# Designing a minibinder against an anti-anti-sigma factor

The target is an anti-anti-sigma factor from a Moraxellaceae bacterium, possibly one domain of the full protein.

Target sequence: MLKKEALHTPVETELSDDSLTLTIKIVGHFNFELAQEFRSSYEDSPAEIYAIDMRNSEYMDSSALGMLMIMRNLLGNDTIISIVNCTPQIEKILYIARLDKLFDIFSQSPKTINNVHQHPSTN

Starting minibinder, 90 residues: MSEEEYEERVEELREQANDEEKEVLKEIIESSKDGDDFIDRLLEAIQENPDAPSYIQIYLFKVEAMIEDNLDDEEAYEKLKEFLEIVLED

Structure prediction before any mutation:
């Protein structure tokens, strides 16, 4: 039995307690196979702020860029949409596509080696 | 992309884009100083015309050239302009 594969759902959502923020979690490849489920995740949502969480996705293709553009259009120019936990590879694609002009883009936090002994001076 | 994919995209866009959208695209080409400027103006057109799928397809053409073929902005824009010359031809 393929129980490990049965643990994946391609799009998971979490609406905040006040219903103002919707987090849409992408699992696996962000590509056209997710189109219907991705659109269903936000289309009728009451949220005013949207976060697309890329923590569990290291790949996206041009169809995902199109899906993001459709989302931007459907939600309107004033809606805050962020893309969070981007790997460096995903972040590069989003910037080449100039989606930083339409979305707030945030890198994946590196695993912290909080370094009593080294790190850049951060206050 | 193959010649077959290229020709299919040309035919699809020629059928999909109406006369008004073709005029907007011509104006953007004429006013843009480079490919980044073209994309910025095209993104504005997309935001103003959510029922115009032709604009998103044109946007993706350039971005795919940069991501998949590793072209820089200038190279991708030249490739896009060649494509659009055929699409907008009438």
């Amino acid at each position: 039995m393929l129980k490990k594969e049965a643990l994946h759902t391609p799009v998971e959502t979490e609406l905040s307690d006040d219903s103002l923020t919707l987090t849409i979690k992408i699992v696996g490849h962000f590509n056209f196979e997710l189109a219907q489920e991705f659109r269903s995740s936000y289309e009728d949502s009451p949220a005013e702020i949207y976060a697309i969480d890329m923590r569990n996705s290291e790949y996206m293709d041009s169809s995902a860029l199109g899906m993001l553009m459709i989302m931007r259009n459907l939600l309107g120019n004033d809606t805050i949409i962020s893309i969070v936990n981007c790997t460096p590879q995903i972040e590069k694609i989003l910037y080449i596509a100039r989606l930083d002009k339409l979305f707030d883009i945030f890198s994946q936090s590196p695993k912290t080696i909080n370094n009593v002994h080294q790190h850049p001076s951060t206050n | 992309m193959s010649e077959e994919e290229y020709e299919e995209r040309v035919e699809e866009l020629r059928e999909q884009a109406n006369d008004e959208e073709k005029e907007v695209l011509k104006e953007i080409i004429e006013s843009s100083k480079d490919g980044d400027d073209f994309i910025d103006r095209l993104l504005e057109a997309i935001q103003e015309n959510p029922d115009a799928p032709s604009y998103i397809q044109i946007y993706l053409f350039k971005v795919e050239a940069m991501i998949e073929d590793n072209l820089d902005d200038e190279e991708a824009y030249e490739k896009l302009k060649e494509f659009l010359e055929i699409v907008l031809e009438d």

The site is mostly helical. One stretch of the target, from Ser62 to Asn77, presents Leu65, Gly66, Met69 and Asn73. Another places nonpolar Ile93, Ile96, Ala97 and Leu102 alongside positively charged Arg98 and Lys101. The binder meets this surface with helix 3, helix 4 and the loop between them.

All structures and binding outcomes here are computed, and none is measured. Each variant is built on and compared with the template, the best design so far. Substitutions are always in the binder, and target residues are identified as such.

## The faces of helices 3 and 4

We begin with Ile39Gln + Ile67Phe. Ile39, on helix 3, rests against the target's Arg98, and Ile67, on helix 4, against its Ile93 and Ile96. The variant's predicted affinity sinks far below the template's. Gln39 stays on Arg98 and adds a hydrogen bond to the backbone of target Ala97, while Phe67 keeps only Ile93. A rigid ring may fit this aliphatic patch poorly, or the polar glutamine may be costly to bury.

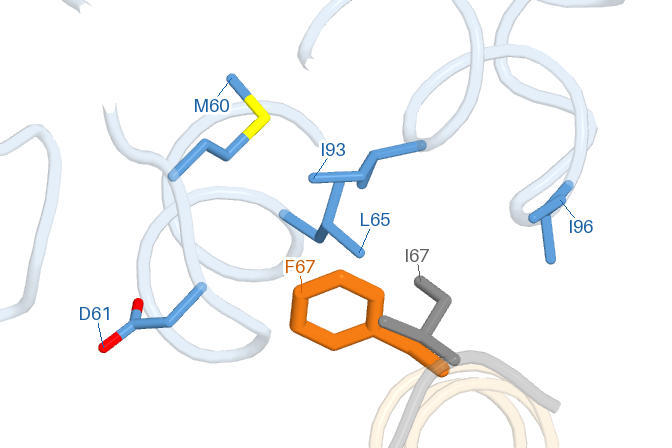
Ile67Phe near target Leu65, Ile93 and Ile96, with the old side chain in gray, the new one in orange and target residues in blue. Throughout, dashed lines are the polar contacts of just the one model drawn; a bond that most other predictions lack is treated as absent in the text.

Asp36Glu + Gln47Asn alters both ends of helix 3. Asp36 forms a salt bridge with target Arg98, while Gln47 hydrogen-bonds to target Asn77 and lies against Leu102. By the model's reckoning, the variant is a weaker binder than the template. Glu36 and Asn47 only graze Arg98 and Asn77, respectively. Each substitution keeps the functional group but changes its reach by one carbon, apparently enough to spoil the pairing.

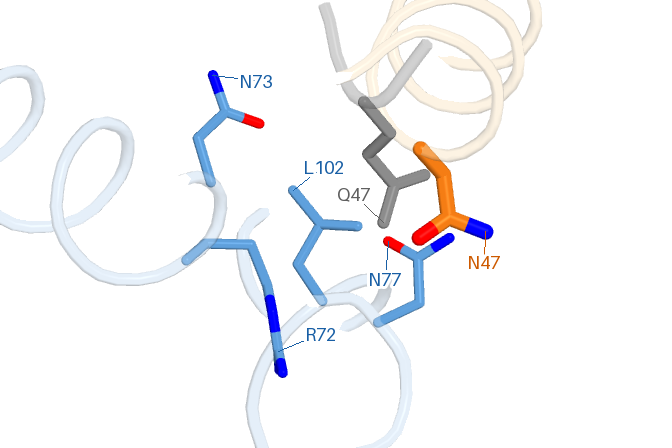
Gln47Asn beside target Arg72, Asn73, Asn77 and Leu102.

Leu43Asn + Gln47Met replaces the leucine that sits on target Met69, along with the glutamine that reaches Asn77 and Leu102. The variant is expected to bind the target far more weakly than the template does. No reliable bound arrangement emerges. A short polar amide is a plausible misfit against methionine, although the two substitutions cannot be separated here.

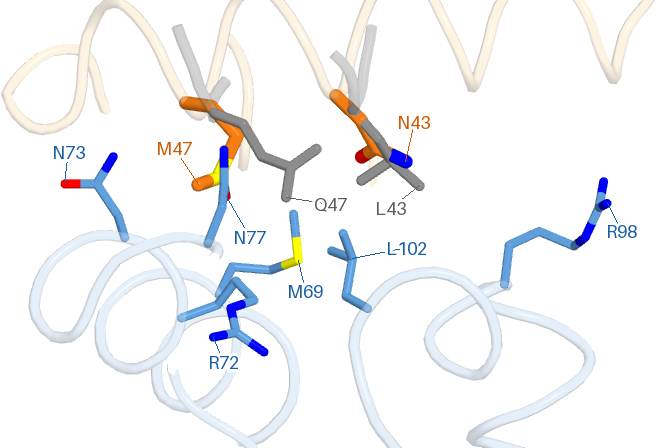
Leu43Asn + Gln47Met with target Met69, Asn73, Asn77 and Leu102.

On helix 4, Leu60Lys + Glu64Gln changes a leucine that covers target Leu65 and Gly66 and a glutamate that hydrogen-bonds to target Ser62. With this pair, predicted binding weakens. Both new side chains merely brush Ser62, so the nonpolar packing and the hydrogen bond are gone. Lysine probably prefers solvent to this patch, and a neutral amide generally accepts hydrogen bonds less strongly than a carboxylate.

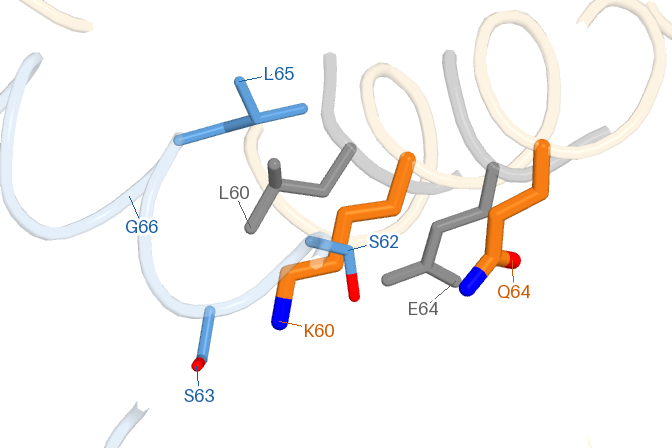
Leu60Lys + Glu64Gln near target Ser62, Leu65 and Gly66.

Asp40Tyr + Ile67Glu comes next. Asp40 makes salt bridges to the target's Arg98 and Lys101, and Ile67 lies on its Ile93 and Ile96. Against the template, the prediction is much weaker binding, and the model cannot place the binder with confidence. The variant removes a charge that has partners and puts one on a nonpolar patch, and either could explain the result.

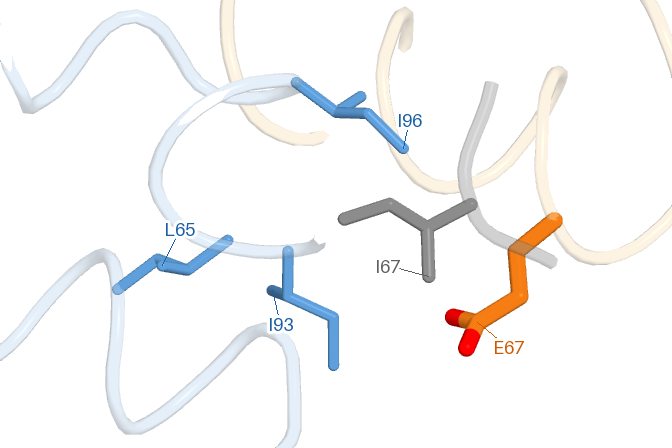
Ile67Glu, laid onto the template's pose, with target Leu65, Ile93 and Ile96.

## Helix 4 opposite target Ser62, Ile96 and Ala97

Asp36Tyr + Val63Tyr replaces the aspartate paired with target Arg98 and the valine seated on target Ala97. The variant's computed affinity falls well short of the template's. Tyr36 hardly reaches Arg98. Tyr63 contacts both Ile96 and Ala97 and hydrogen-bonds to the Ile96 backbone, but binder Asp40 stops packing against target Lys101. The new contacts evidently do not offset the lost salt bridge, the added bulk, or both.

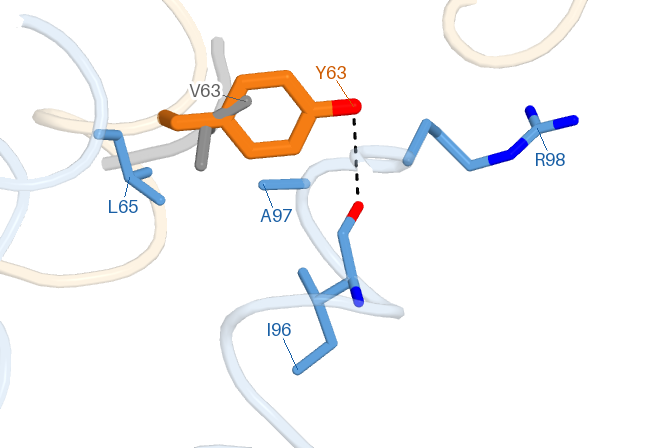
Val63Tyr with target Leu65, Ile96, Ala97 and Arg98.

Val63Tyr + Glu64Ser changes the same valine on target Ala97, this time with the glutamate bonded to target Ser62. The model rates this variant a much weaker binder than the template. Ser64 scarcely meets Ser62. Tyr63 again lies on Ile96 and Ala97, but binder Ile67 loses Ile96, Asp40 again loses its packing on Lys101, and binder Glu68 comes near the like-charged target Asp61. The recurring change at distant Asp40 suggests that the large ring shifts the binder.

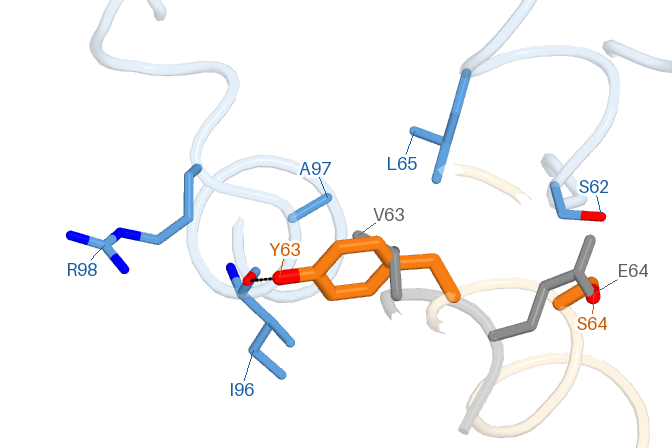
Val63Tyr + Glu64Ser near target Ser62, Ile96 and Ala97.

In Leu43Tyr + Glu64Arg, the outgoing residues contact target Met69 and Ser62, respectively. This variant is predicted to be a far poorer binder than the template. Arg64 still hydrogen-bonds to Ser62, but Tyr43 lies on target Leu102 instead of Met69. Binder Ile39 and Ile46 lose target Arg98 and Met69, and binder Pro50 trades packing on target Asn73 for a backbone hydrogen bond. The ring may dislodge helix 3, though the charge reversal could also contribute.

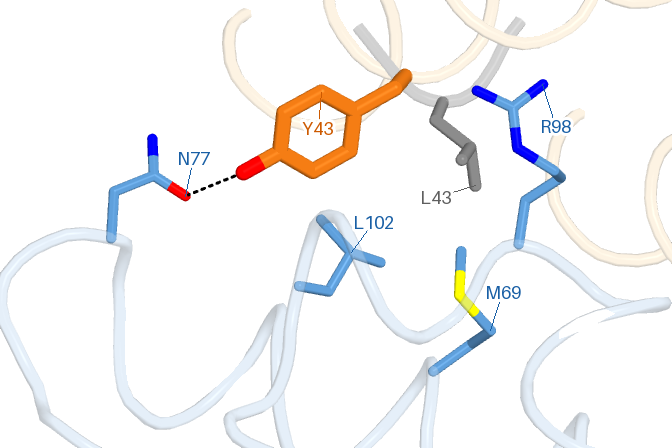
Leu43Tyr with target Met69, Arg98 and Leu102.

Ile39Val + Ile67Leu returns to the isoleucines facing target Arg98 and the target's Ile93 and Ile96. With these substitutions, modelled binding holds about steady. Val39 and Leu67 keep the same partners, suggesting that both positions tolerate small changes in aliphatic shape. The template is still the starting design.

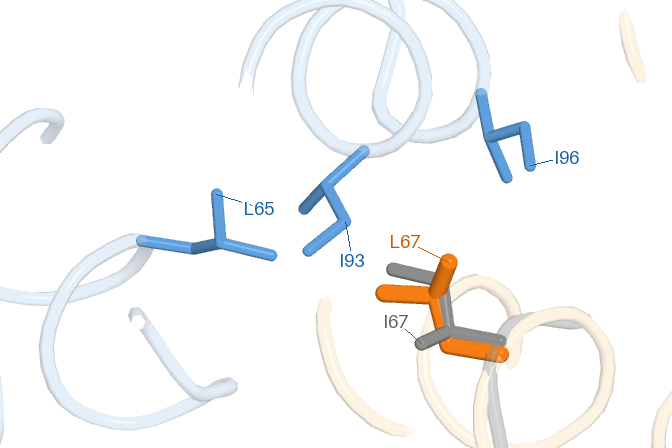
Ile67Leu beside target Leu65, Ile93 and Ile96.

## The end of helix 3 and the loop

Leu43Met + Asn49Ser changes the leucine on target Met69 and a loop asparagine with no lasting target contact. Compared with the template, predicted binding is stronger. Met43 keeps Met69 and extends to target Arg98 and Leu102, while the backbone of Ser49 hydrogen-bonds to target Asn73. Elsewhere, binder Ile56 gains target Ile70, while Pro50 loses Asn73 and Ile67 loses target Ile93.

Flexible methionine may fill the space better than leucine, and serine may let the loop settle closer. Neither can take sole credit, and both pass into the new template.

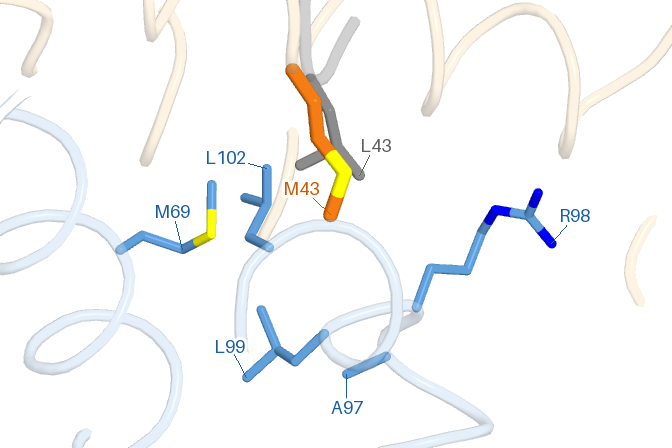
Leu43Met among target Met69, Arg98, Leu99 and Leu102.

Gln47Met + Ile67Leu is built on that design, where Gln47 contacts target Asn77 and Leu102, and Ile67 touches only target Ile96. The variant's predicted affinity rises above the template's. Met47 gives up the hydrogen bond to Asn77 but lies along target Arg72, Asn73, Gly76 and Asn77, and Leu67 restores contact with Ile93.

Broader packing at either position could account for the gain, and both substitutions are carried forward. This also points to Asn43 as the likelier problem in Leu43Asn + Gln47Met, although the template was different then.

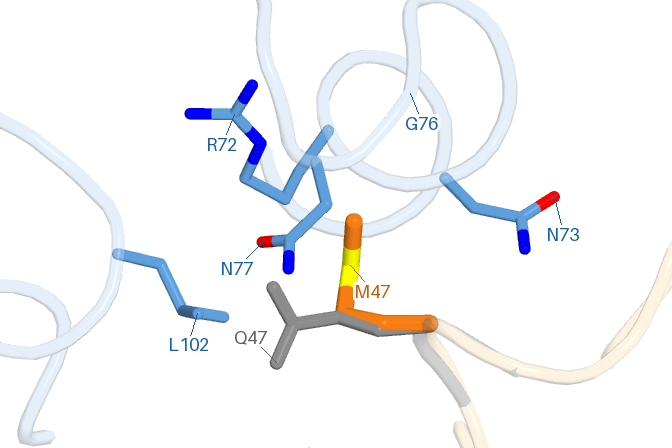
Gln47Met with target Arg72, Asn73, Gly76 and Asn77.

## Around target Met69 and Ala97

Asp40Leu + Tyr59Leu replaces Asp40, now paired with target Lys101, and Tyr59, which spans target Met69 and Ala97 and hydrogen-bonds to the Ala97 backbone. By the model's reckoning, the variant binds far more weakly than the template. Its position on the target is uncertain. Leucine can supply neither the salt bridge nor the hydrogen bond, so both losses may matter.

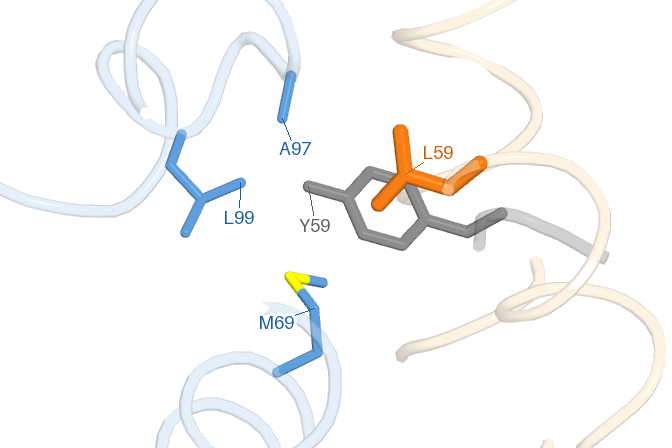
Tyr59Leu near target Met69, Ala97 and Leu99.

Ser49Ala + Val63Arg alters the loop residue whose backbone bonds to target Asn73 and the valine on target Ala97. As a variant of the template, it is expected to be a much weaker binder, and no convincing complex forms in the model. Alanine can in principle make the same backbone bond, so suspicion falls more on the long, charged arginine in a small nonpolar space.

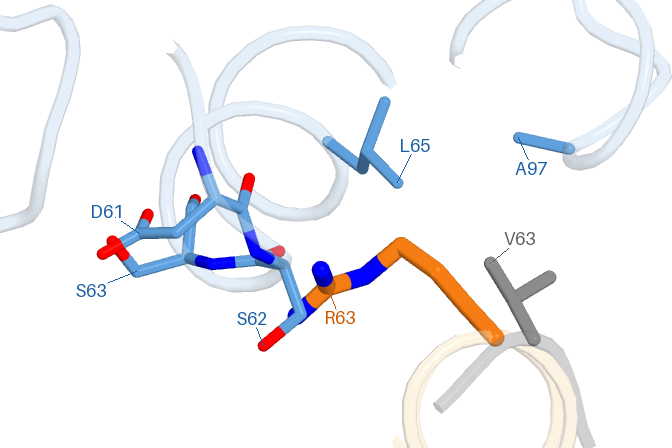
Val63Arg, laid onto the template's pose, with target Ser62, Leu65 and Ala97.

Next is Ile46Trp + Met47Tyr. Ile46 rests on target Met69 and now bonds through its backbone to Asn73, while Met47 covers the target from Arg72 to Asn77. With this pair, computed binding weakens sharply. Trp46 touches Met69 and Asn73, but Tyr47 keeps only Asn77, with a hydrogen bond. The backbone bonds from positions 46 and 49 disappear, and binder Ile56 and Leu60 lose target Ile70 and Leu65. Adjacent rings probably crowd this end of the interface.

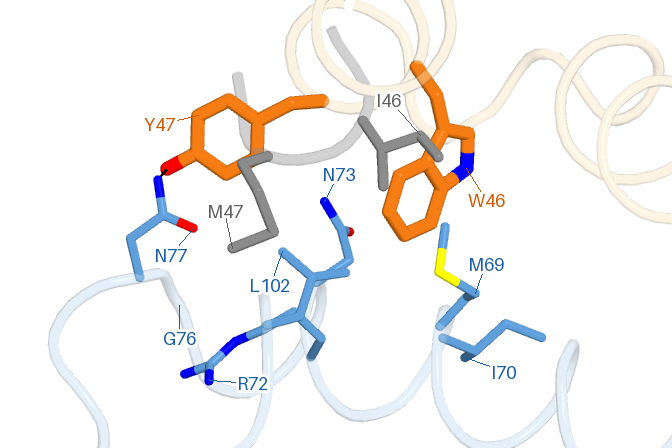
Ile46Trp + Met47Tyr with target Met69, Arg72, Asn73 and Asn77.

Ile46Glu + Met66Phe changes the isoleucine on target Met69 and the helix 4 methionine on target Ile96. Set against the template, the variant is predicted to be far weaker. The model finds no dependable placement, so there are no new contacts to interpret. A carboxylate against Met69 is likely unfavorable, and the stiffer phenylalanine may add to the cost.

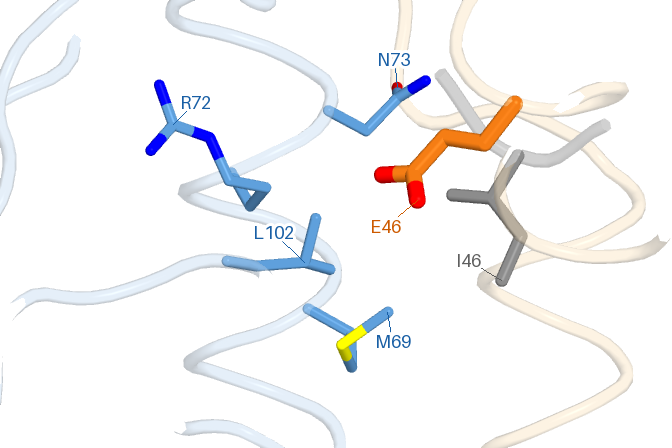
Ile46Glu, laid onto the template's pose, with target Met69, Arg72, Asn73 and Leu102.

Ile46Met + Tyr59Leu replaces two residues that share target Met69, with Tyr59 also bonding to Ala97. The variant's modelled affinity drops far below the template's. Met46 keeps its backbone bond to Asn73 but moves from Met69 to target Arg72 and Leu102. Leu59 retains Met69 and loses Ala97. Binder Met43 also leaves Met69, and Met47 exchanges target Gly76 for Leu102. Both Tyr59Leu variants fare badly, which suggests that tyrosine's reach and hydroxyl matter, though neither isolates it.

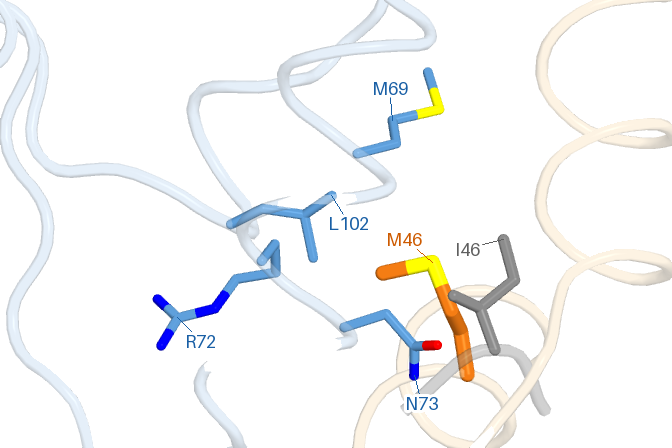
Ile46Met beside target Met69, Arg72, Asn73 and Leu102.

## The rim of the interface

Ser49Asn + Met66Lys restores the original loop residue in place of the serine bonded to target Asn73, and replaces the methionine on target Ile96. The model judges the variant a far weaker binder than the template. Asn49 again has no stable contact, and binder Met47 loses target Gly76, consistent with serine helping to position the loop. Lys66 still touches Ile96, but its charge may be unwelcome beside that nonpolar residue.

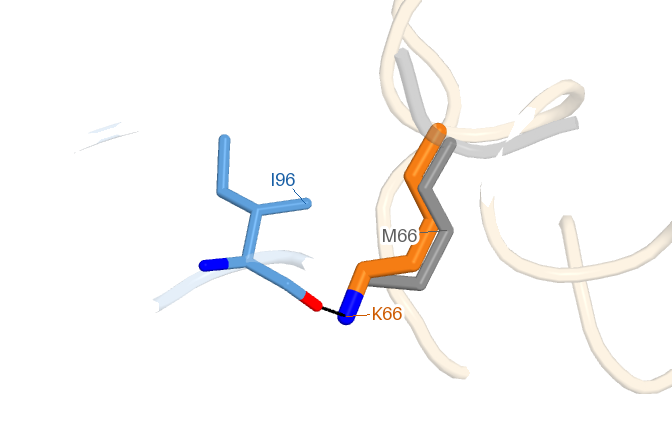
Met66Lys next to target Ile96.

Ile56Leu + Glu64Trp acts on helix 4, where Ile56 contacts target Met69 and Ile70 and Glu64 bonds to target Ser62. The variant is expected to bind much less well than the template. Leu56 exchanges Ile70 for target Gly66, and Trp64 finds no lasting partner. Binder Ile46 and Ser49 lose their backbone bonds to target Asn73, and Met47 loses Gly76. These scattered losses suggest that the binder shifts, but they do not reveal which substitution is responsible.

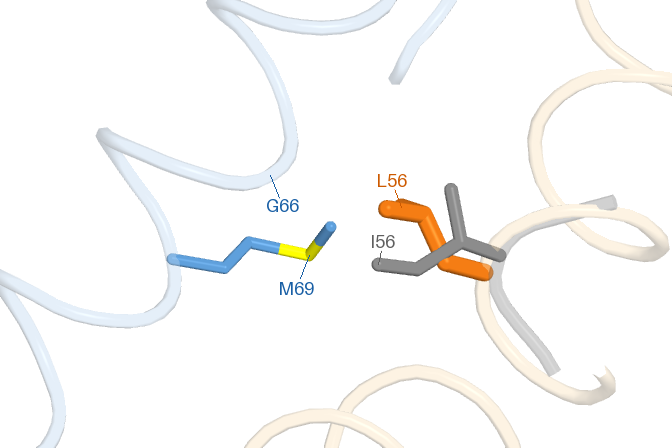
Ile56Leu, with the template laid onto the variant's pose, near target Gly66 and Met69.

Asp40Arg + Met47Leu replaces the partner of target Lys101 and the methionine lying across the target's Arg72, Asn73, Gly76 and Asn77. With these changes, predicted binding weakens. Arg40 makes no persistent contact, as might be expected of a positive charge facing lysine. Leu47 keeps only Arg72 and Asn77, probably because its branched side chain covers less of the surface.

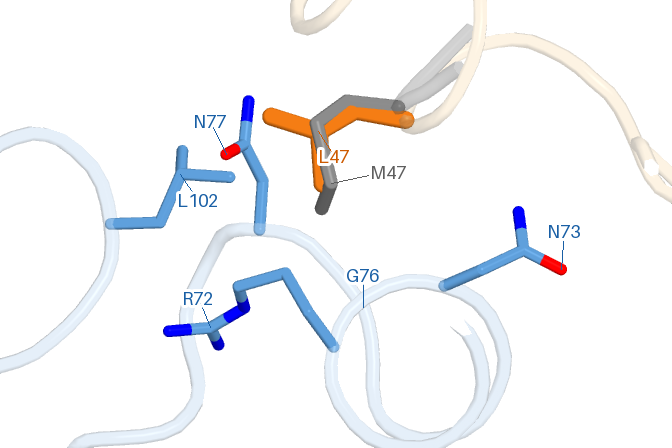
Met47Leu with target Arg72, Asn73, Gly76 and Asn77.

## What the target asks of a binder

The best design carries Leu43Met + Gln47Met + Asn49Ser + Ile67Leu. It is predicted to bind far better than the starting design, with a confidently modelled interface.

Final sequence: MSEEEYEERVEELREQANDEEKEVLKEIIESSKDGDDFIDRLMEAIMESPDAPSYIQIYLFKVEAMLEDNLDDEEAYEKLKEFLEIVLED

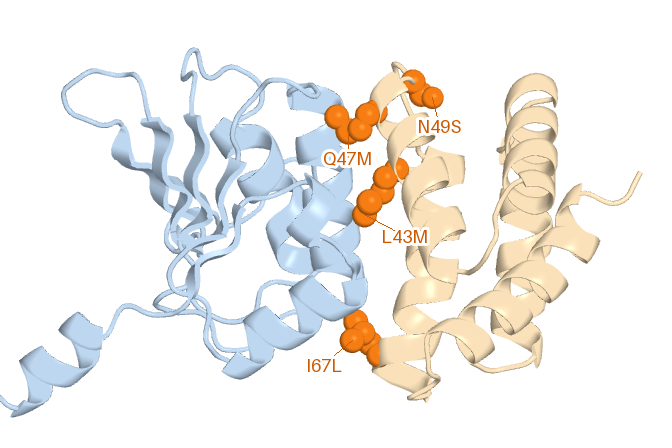
The final complex, with the target in pale blue, the binder in pale orange and side chains that differ from the start as orange spheres.

Because substitutions come in pairs, preferences at single positions remain inferences. The predictions favor a nonpolar center around target Met69, formed by binder Met43, Ile46, Ile56 and Tyr59, with the tyrosine also bonding to the backbone of target Ala97. Along helix 4, they favor Leu60 over target Leu65 and Gly66, compact Val63 on Ala97, Met66 on Ile96, and an aliphatic residue such as leucine at 67 against Ile93 and Ile96.

At the edges, they favor Asp36 and Asp40 opposite target Arg98 and Lys101, isoleucine or valine at 39, and Glu64 bonded to target Ser62. Flexible Met47 suits the target's surface from Arg72 to Asn77, and Ser49 accompanies a backbone bond from the loop to Asn73.

The predictions argue against putting charges on the nonpolar patches, removing the acidic partners, shortening Tyr59, or placing aromatic rings where aliphatic side chains already fit. A new hydrogen bond appears to be worth little if the surrounding packing is lost.